# Swapping nanobody residues against a RelE/ParE family toxin

The target is a type II toxin-antitoxin system RelE/ParE family toxin from the Erythrobacter/Porphyrobacter group.

Target sequence: MTAATRYSQAARGDLLDIWLHIAADDVTAADNQLGRLEAAVTRLRDFPDIGHHREDAGRSLRVLLQDSFLIIYRHEPDAGVVTIERIVHGSRNLTAIFDA

Starting nanobody, numbered sequentially along the chain: QVQLVESGGGLVQPGGSLRLSCVASGFTLSDFSMNWFRQAPGKEREFVAGVFGLPRVTYYADSVKGRFTVSRDDAKNTVYLQMNSLKPEDTGVYYCKRPPFGDNPALWGQGTQVTVSS

Predicted starting complex, target first:
Amino acid sequence: MTAATRYSQAARGDLLDIWLHIAADDVTAADNQLGRLEAAVTRLRDFPDIGHHREDAGRSLRVLLQDSFLIIYRHEPDAGVVTIERIVHGSRNLTAIFDA
Amino acid sequence: QVQLVESGGGLVQPGGSLRLSCVASGFTLSDFSMNWFRQAPGKEREFVAGVFGLPRVTYYADSVKGRFTVSRDDAKNTVYLQMNSLKPEDTGVYYCKRPPFGDNPALWGQGTQVTVSS
């Protein structure tokens, strides 16, 4: 069953910030990184539960690693929706991201 | 056979406007991001503007921000670049690009010439 994907406002900003940061030095590298992140998000339509399950602040969150980035999302099976909540560099503290 | 074909280039006076089109064939724009690049004589190809496939976020080089607008019409399988307040520095060949997406490689169009001159 194919799920619908959507991006939170924060995740939309994260994607743009990632692209701009890399593109300052190399637009081709920025495009390549974005394409891999987008493809990883697209896979969640067919395989929404492949990310590691994380219980955080009472929410059912999952994390998928793509290159050095963490795609933080939740899957609502009854609604058939995957929501991309954040996309962050893997060195960041996940608790601080959601508490901020 | 996948390809991108640009059109709408031409000669225009400074301060004028042009609208470029990029028609995709052999594939559907769908979730692909789409970019515009340009190449001035004697210079390397440079990024101009783009729109993500999902989400639909647009982004621009600083040199064109506020003057150029990228848009897409998925029903016509076409991406547009509206260029306003054109300057001689905008002269060059404008290329449409489908960036890489997973295992799909980058795809370039053949380009359309834009000349801004009195």
């Amino acid at each position: 069953m194919t799920a619908a994907t959507r991006y939170s406002q924060a995740a939309r900003g994260d994607l743009l910030d990632i692209w701009l940061h890399i593109a300052a030095d190399d637009v081709t590298a920025a495009d390549n990184q974005l394409g891999r992140l987008e493809a990883a998000v697209t896979r969640l339509r067919d395989f929404p539960d492949i990310g590691h399950h994380r219980e955080d602040a009472g929410r059912s969150l999952r994390v998928l690693l793509q290159d050095s980035f963490l795609i933080i999302y939740r899957h609502e099976p009854d609604a058939g929706v995957v929501t991309i909540e954040r996309i962050v560099h893997g060195s960041r503290n996940l608790t601080a991201i959601f508490d901020a | 056979q996948v390809q991108l074909v640009e059109s709408g280039g031409g000669l225009v006076q400074p301060g004028g406007s042009l609208r470029l089109s990029c028609v995709a064939s052999g594939f559907t724009l769908s979730d692909f991001s789409m970019n515009w690049f340009r190449q001035a004589p004697g210079k390397e190809r440079e990024f101009v503007a783009g729109v993500f496939g999902l989400p639909r976020v647009t982004y621009y080089a600083d040199s064109v921000k506020g003057r150029f607008t990228v848009s897409r019409d998925d029903a016509k399988n076409t991406v547009y670049l509206q260029m306003n307040s054109l300057k001689p520095e905008d002269t060059g060949v404008y290329y449409c690009k489908r960036p890489p997406f997973g295992d799909n490689p980058a795809l370039w169009g053949q380009g359309t010439q834009v000349t801004v001159s009195s």

Every structure and binding outcome here is a computational prediction, not a measurement.

## Round 1: Asp31Leu and Asn35Arg

Q: What is the expected effect of the binder swaps Asp31Leu and Asn35Arg?

A: They are expected to enhance binding, and both carry forward. In CDR1, Leu31 gives up a salt bridge to target Arg45. Arg35 replaces a hydrogen bond to target Asp31 with a salt bridge, and packs against that residue and target Trp19. Binder Leu54 also gains contact with target Tyr7. The new charge pair may outweigh the lost one, but neither swap is tested alone.

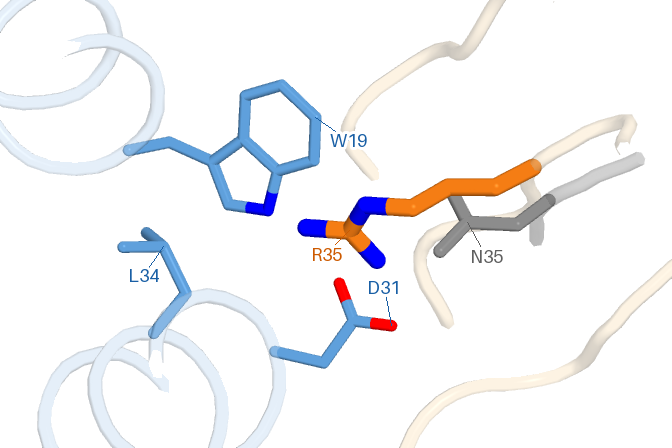
Asn35Arg, with the old side chain gray, the new one orange, and target Trp19, Asp31 and Leu34 blue. In every panel, a dashed line is a polar contact in that particular model; a bond that most other predictions lack is treated as absent in the text.

## Round 2: Leu54Met, Val57Ile, Tyr59Ser and Phe101Leu

Q: Does this variant retain less affinity than the best design so far?

A: Yes, it is predicted to retain far less, and is dropped. It has no reliable placement on the target. Previously, binder Leu54 touched target Tyr7, Val57 met Arg12, Tyr59 covered Leu16 and Trp19, and Phe101 lay against Glu38, Ala39 and Thr42. Losing both aromatic rings may remove too much packing surface.

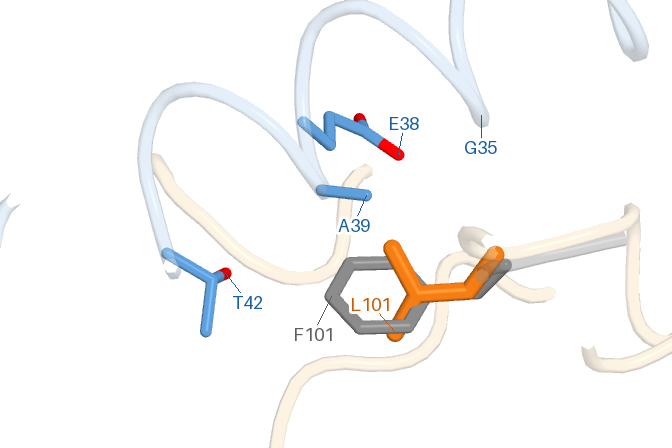
Phe101Leu beside target Gly35, Glu38, Ala39 and Thr42.

## Round 3: Leu31Ile and Leu54Phe

Q: Do Leu31Ile and Leu54Phe improve binding, or are they a liability?

A: They are a predicted liability and are not kept. Ile31 loses leucine's faint contact with target Arg45, while Phe54 in CDR2 reaches target Thr5 as well as Tyr7. These contacts do not readily explain the decline.

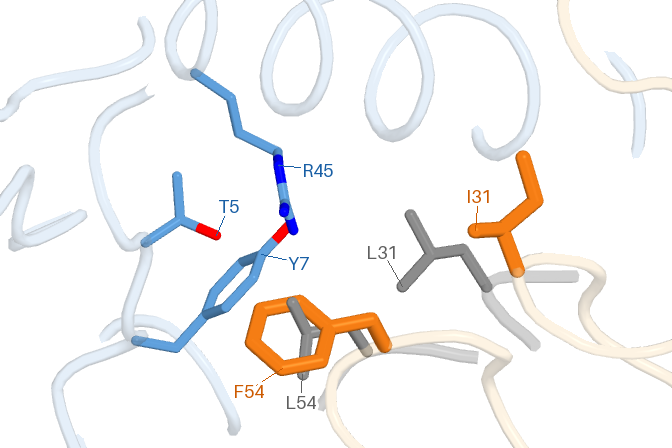
Leu54Phe and Leu31Ile with target Thr5, Tyr7 and Arg45.

## Round 4: Arg35Met and Gly102Met

Q: How does this pair fare against the best design so far?

A: It fares far worse in prediction, with no dependable pose, and is discarded. Neutral methionine cannot reproduce Arg35's salt bridge to target Asp31. In CDR3, Met102 may also crowd target Gly35 and Ala39, which glycine only grazed.

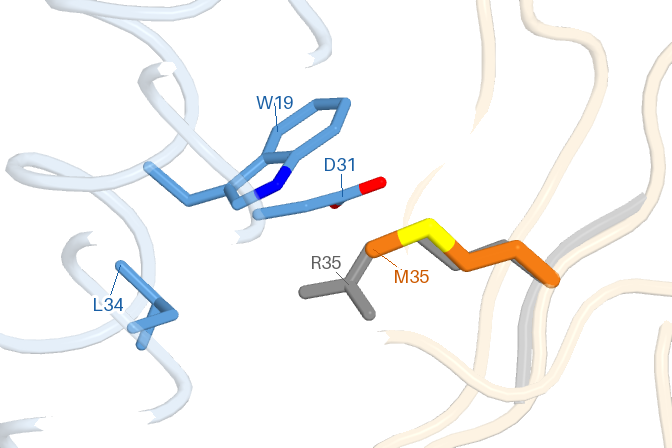
Arg35Met, laid onto the earlier design's pose, with target Trp19, Asp31 and Leu34.

## Round 5: Phe101Met and Gly102Glu

Q: Is this variant worse at binding than the best design so far?

A: Yes, it is modelled as worse and is set aside. Met101 keeps contact with target Glu38 but loses Ala39 and Thr42, although Glu102 picks up Ala39. Binder Leu54 trades packing against target Tyr7 for a backbone hydrogen bond. At 101, a flexible chain may cover the target helix less well than a flat ring.

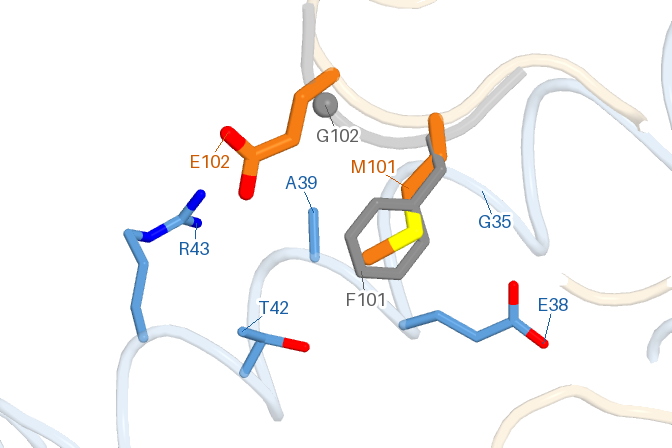
Phe101Met and Gly102Glu with target Gly35, Glu38, Ala39, Thr42 and Arg43.

## Round 6: Pro55Thr and Tyr59Phe

Q: What should Pro55Thr and Tyr59Phe do to binding?

A: They are expected to enhance it, and both CDR2 swaps are kept. Thr55 still touches target Tyr7 and Arg12, losing Leu15 but adding a backbone hydrogen bond to Arg12. Phe59 stays against target Leu16 and Trp19, while binder Arg35 loses its packing but keeps its salt bridge. Removing proline frees a backbone NH, which may help, though the swaps share the credit.

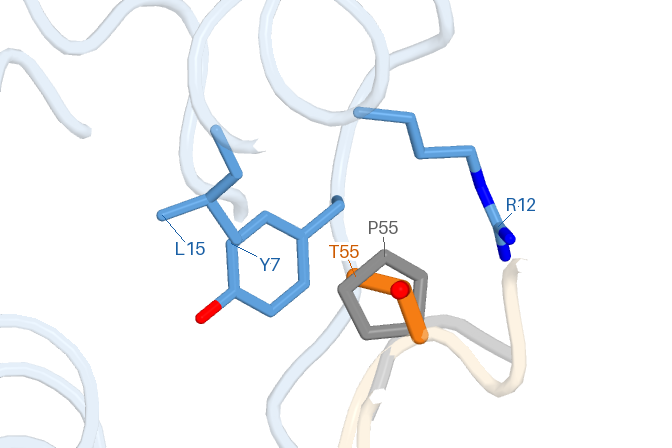
Pro55Thr beside target Tyr7, Arg12 and Leu15.

## Round 7: Thr55Pro and Phe101Asn

Q: Do these swaps leave less affinity than the best design so far holds?

A: Yes, computed affinity falls, so neither stays. Pro55 regains target Leu15 but forfeits the hydrogen bond to Arg12. Small, polar Asn101 merely brushes the helix that phenylalanine covered. Binder Val57 gains contact with target Arg12, and binder Pro100 loses target Asp31. Either swap could account for the decline.

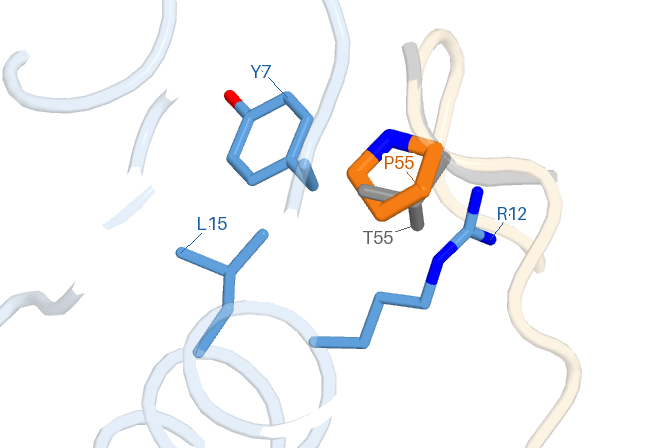
Thr55Pro beside target Tyr7, Arg12 and Leu15.

## Round 8: Leu31Val and Gly53Asp

Q: Are Leu31Val and Gly53Asp an improvement or a liability?

A: They are a large predicted liability and are rejected, with no trustworthy pose. Binder Leu31 only skimmed target Arg45, and Gly53 sat at the edge of target Glu38. Placing aspartate near that glutamate may cause repulsion or crowding.

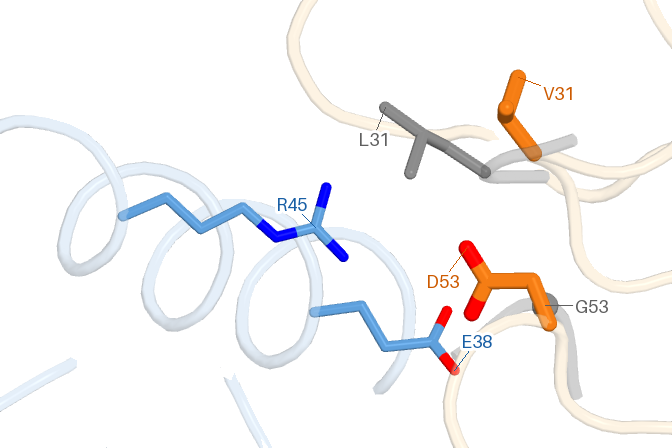
Gly53Asp and Leu31Val with target Glu38 and Arg45.

## Round 9: Arg35Tyr and Leu54Tyr

Q: How do these tyrosines fare compared with the best design so far?

A: They are predicted to fare far worse and are dropped. The binder's placement becomes uncertain. Tyr35 lacks the charge that paired with target Asp31, and Tyr54 may be too bulky where leucine met target Tyr7 and Val41.

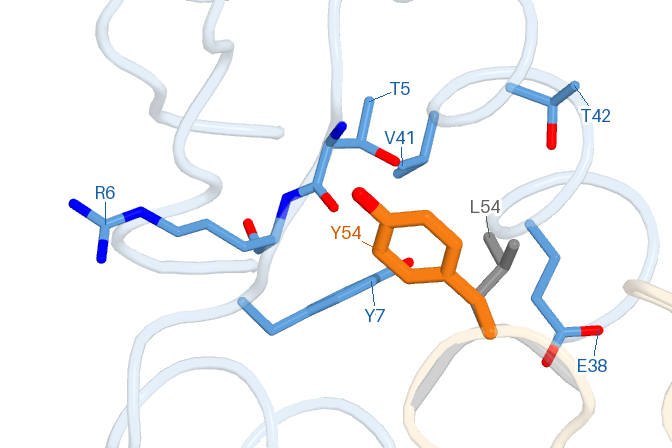
Leu54Tyr, laid onto the earlier design's pose, with target Thr5, Arg6, Tyr7, Glu38, Val41 and Thr42.

## Round 10: Arg35Asn, Thr55Pro, Phe59Tyr and Phe101Tyr

Q: Is this combination worse at binding than the best design so far?

A: Yes, it is computed to be far worse and is not kept. Asn35 reduces the salt bridge with target Asp31 to a hydrogen bond, and Pro55 loses the backbone bond to target Arg12. Tyr59 keeps the same partners. Hydrogen bonds appear from Tyr101 to target Thr42, and from binder Gly53 and Leu54, through backbone atoms, to target Glu38 and Tyr7. These additions apparently cannot offset the losses.

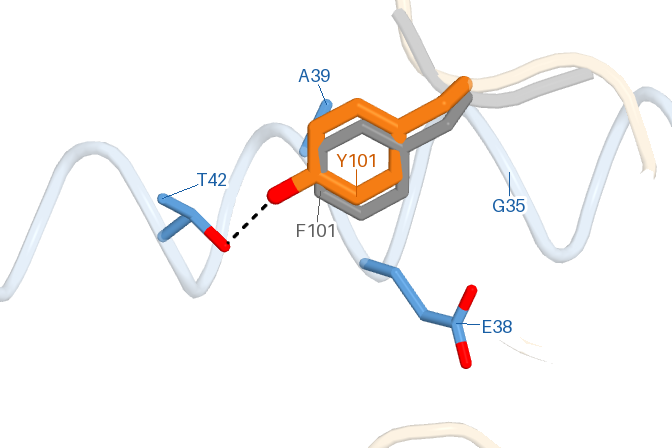
Phe101Tyr beside target Gly35, Glu38, Ala39 and Thr42.

## Round 11: Ser33Trp and Phe101Trp

Q: Is this version a better binder than the best design so far?

A: No, it is predicted to be much poorer and is discarded. No convincing complex emerges. Binder Ser33 had hydrogen-bonded to target Glu38, and Phe101 lay on the same helix, so the tryptophans may overfill that space.

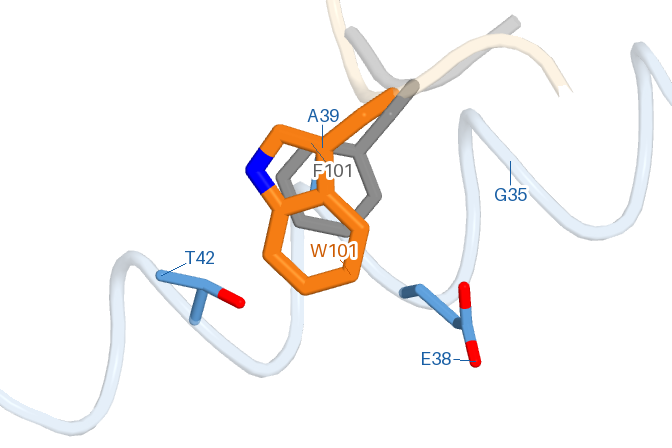
Phe101Trp beside target Gly35, Glu38, Ala39 and Thr42.

## Round 12: Leu31Gln, Ser33Gly, Leu54Val and Phe59Trp

Q: What effect on binding is expected from these swaps?

A: They are expected to enhance it, and all carry forward. Gln31 remains marginal at target Arg45, Gly33 gives up the hydrogen bond to target Glu38, and Val54 keeps target Tyr7 but loses Val41. Trp59 lies against target Leu16 and Trp19, and binder Arg35 again packs against target Asp31. The larger ring may cover its hydrophobic patch better, but its contribution is not isolated.

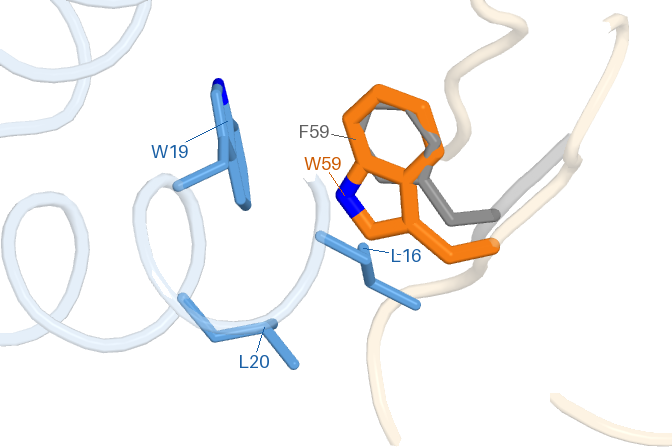
Phe59Trp beside target Leu16, Trp19 and Leu20.

## Round 13: Phe52Leu, Gly53Ser, Val57Leu and Phe101Trp

Q: Does this variant retain less affinity than the best design so far?

A: Yes, far less is predicted, and it is dropped without a reliable pose. Binder Phe52 had nestled against target Leu15, Leu16 and Leu34, and Phe101 against Glu38 and Ala39, while Gly53 and Val57 made only glancing contacts. Reshaping both aromatic contacts is a plausible cause.

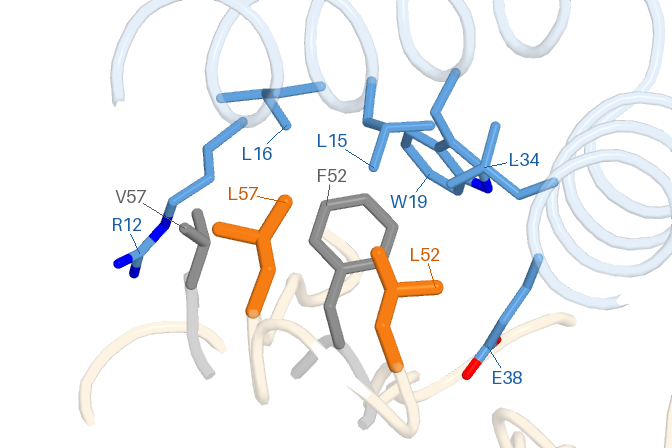
Phe52Leu and Val57Leu with target Arg12, Leu15, Leu16, Trp19, Leu34 and Glu38.

## Round 14: Gln31Ser and Pro99Leu

Q: Do Gln31Ser and Pro99Leu help binding or hinder it?

A: They are predicted to hinder it severely, leaving the pose unresolved, and neither stays. Binder Gln31 scarcely reached target Arg45, whereas Pro99 rested on target Asp31. Losing proline's rigidity may disturb the shape of CDR3.

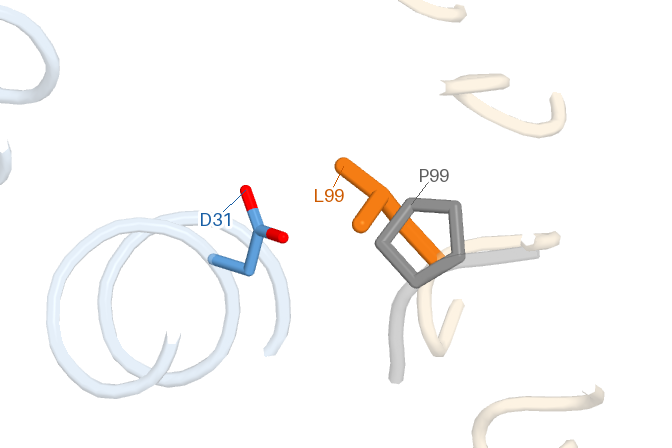
Pro99Leu beside target Asp31.

## Round 15: Thr55Tyr and Gly102Phe

Q: How does this pair compare with the best design so far?

A: It fares far worse in the model, cannot be placed with confidence, and is rejected. Binder Thr55 fitted against target Tyr7 and Arg12, and Gly102 grazed target Gly35 and Ala39. Large rings may clash at either site.

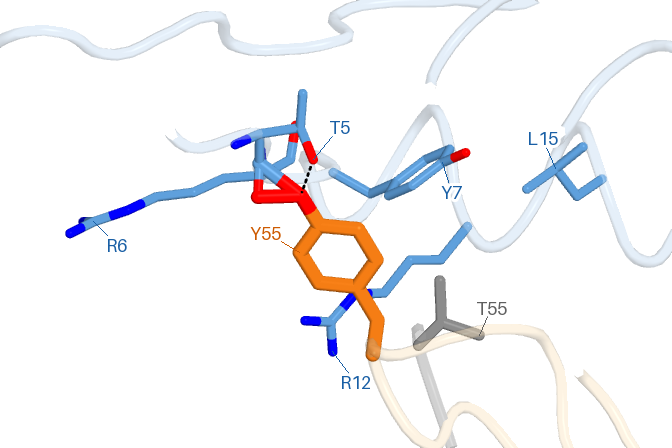
Thr55Tyr beside target Thr5, Arg6, Tyr7, Arg12 and Leu15.

## Round 16: Arg35Asn, Thr55Pro, Trp59Tyr and Pro99Ser

Q: Is this variant worse at binding than the best design so far?

A: Yes, it is predicted to be far worse, with no dependable pose, and is set aside. It removes the arginine and proline that met target Asp31, replaces the threonine bonded to target Arg12, and shrinks the ring against target Leu16 and Trp19. These losses may add up.

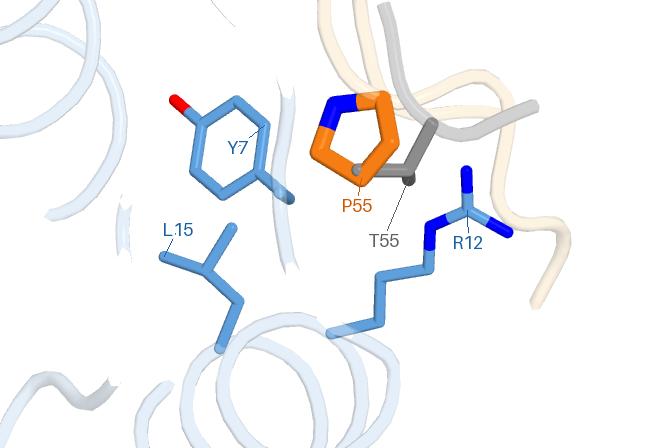
Thr55Pro with target Tyr7, Arg12 and Leu15.

## Round 17: Phe52Tyr, Pro99Leu, Pro100Glu and Phe101Leu

Q: Is this version a better binder than the best design so far?

A: No, it is computed to be much poorer, its placement is uncertain, and it is dropped. Tyr52 would bring a hydroxyl among target Leu15, Leu16 and Leu34. CDR3 loses both prolines and the ring against target Glu38 and Ala39, and Glu100 may repel target Asp31, which both prolines touched.

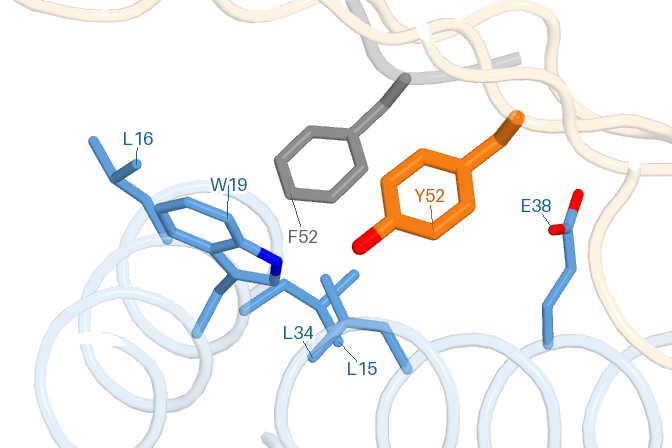
Phe52Tyr beside target Leu15, Leu16, Trp19, Leu34 and Glu38.

## The final design

The overall best comes from round 12 and differs from the start by Asp31Gln, Ser33Gly, Asn35Arg, Leu54Val, Pro55Thr and Tyr59Trp. It is predicted to bind far better than the start, with a confidently modelled interface.

Final sequence: QVQLVESGGGLVQPGGSLRLSCVASGFTLSQFGMRWFRQAPGKEREFVAGVFGVTRVTWYADSVKGRFTVSRDDAKNTVYLQMNSLKPEDTGVYYCKRPPFGDNPALWGQGTQVTVSS

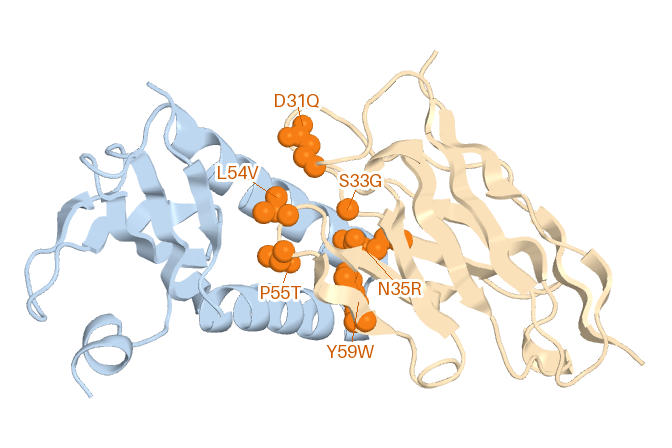
The whole final complex, with the target pale blue, the binder pale orange, and side chains that differ from the start as orange spheres.

## What this target wants

The predictions favor positive charge beside target Asp31, supplied by binder Arg35 and Lys97, with Pro99 and Pro100 packed alongside. They also favor aromatic rings along the target's helices: framework Phe37 and Phe47 on Val27, Phe47 and Trp59 on Trp19, Phe52 among the leucines, and Phe101 on Glu38 and Ala39. Compact Val54 and Thr55 suit the surface around target Tyr7, with Thr55 making a backbone hydrogen bond to target Arg12. Binder positions 31 and 33 appear to need no firm contact.

Because swaps always come in groups, the cautions are inferences. The predictions argue against removing Arg35's charge, replacing Phe52, Phe101 or the CDR3 prolines at 99 and 100, restoring Pro55, enlarging Gly53 or Gly102, and placing acidic side chains near target Asp31 or Glu38.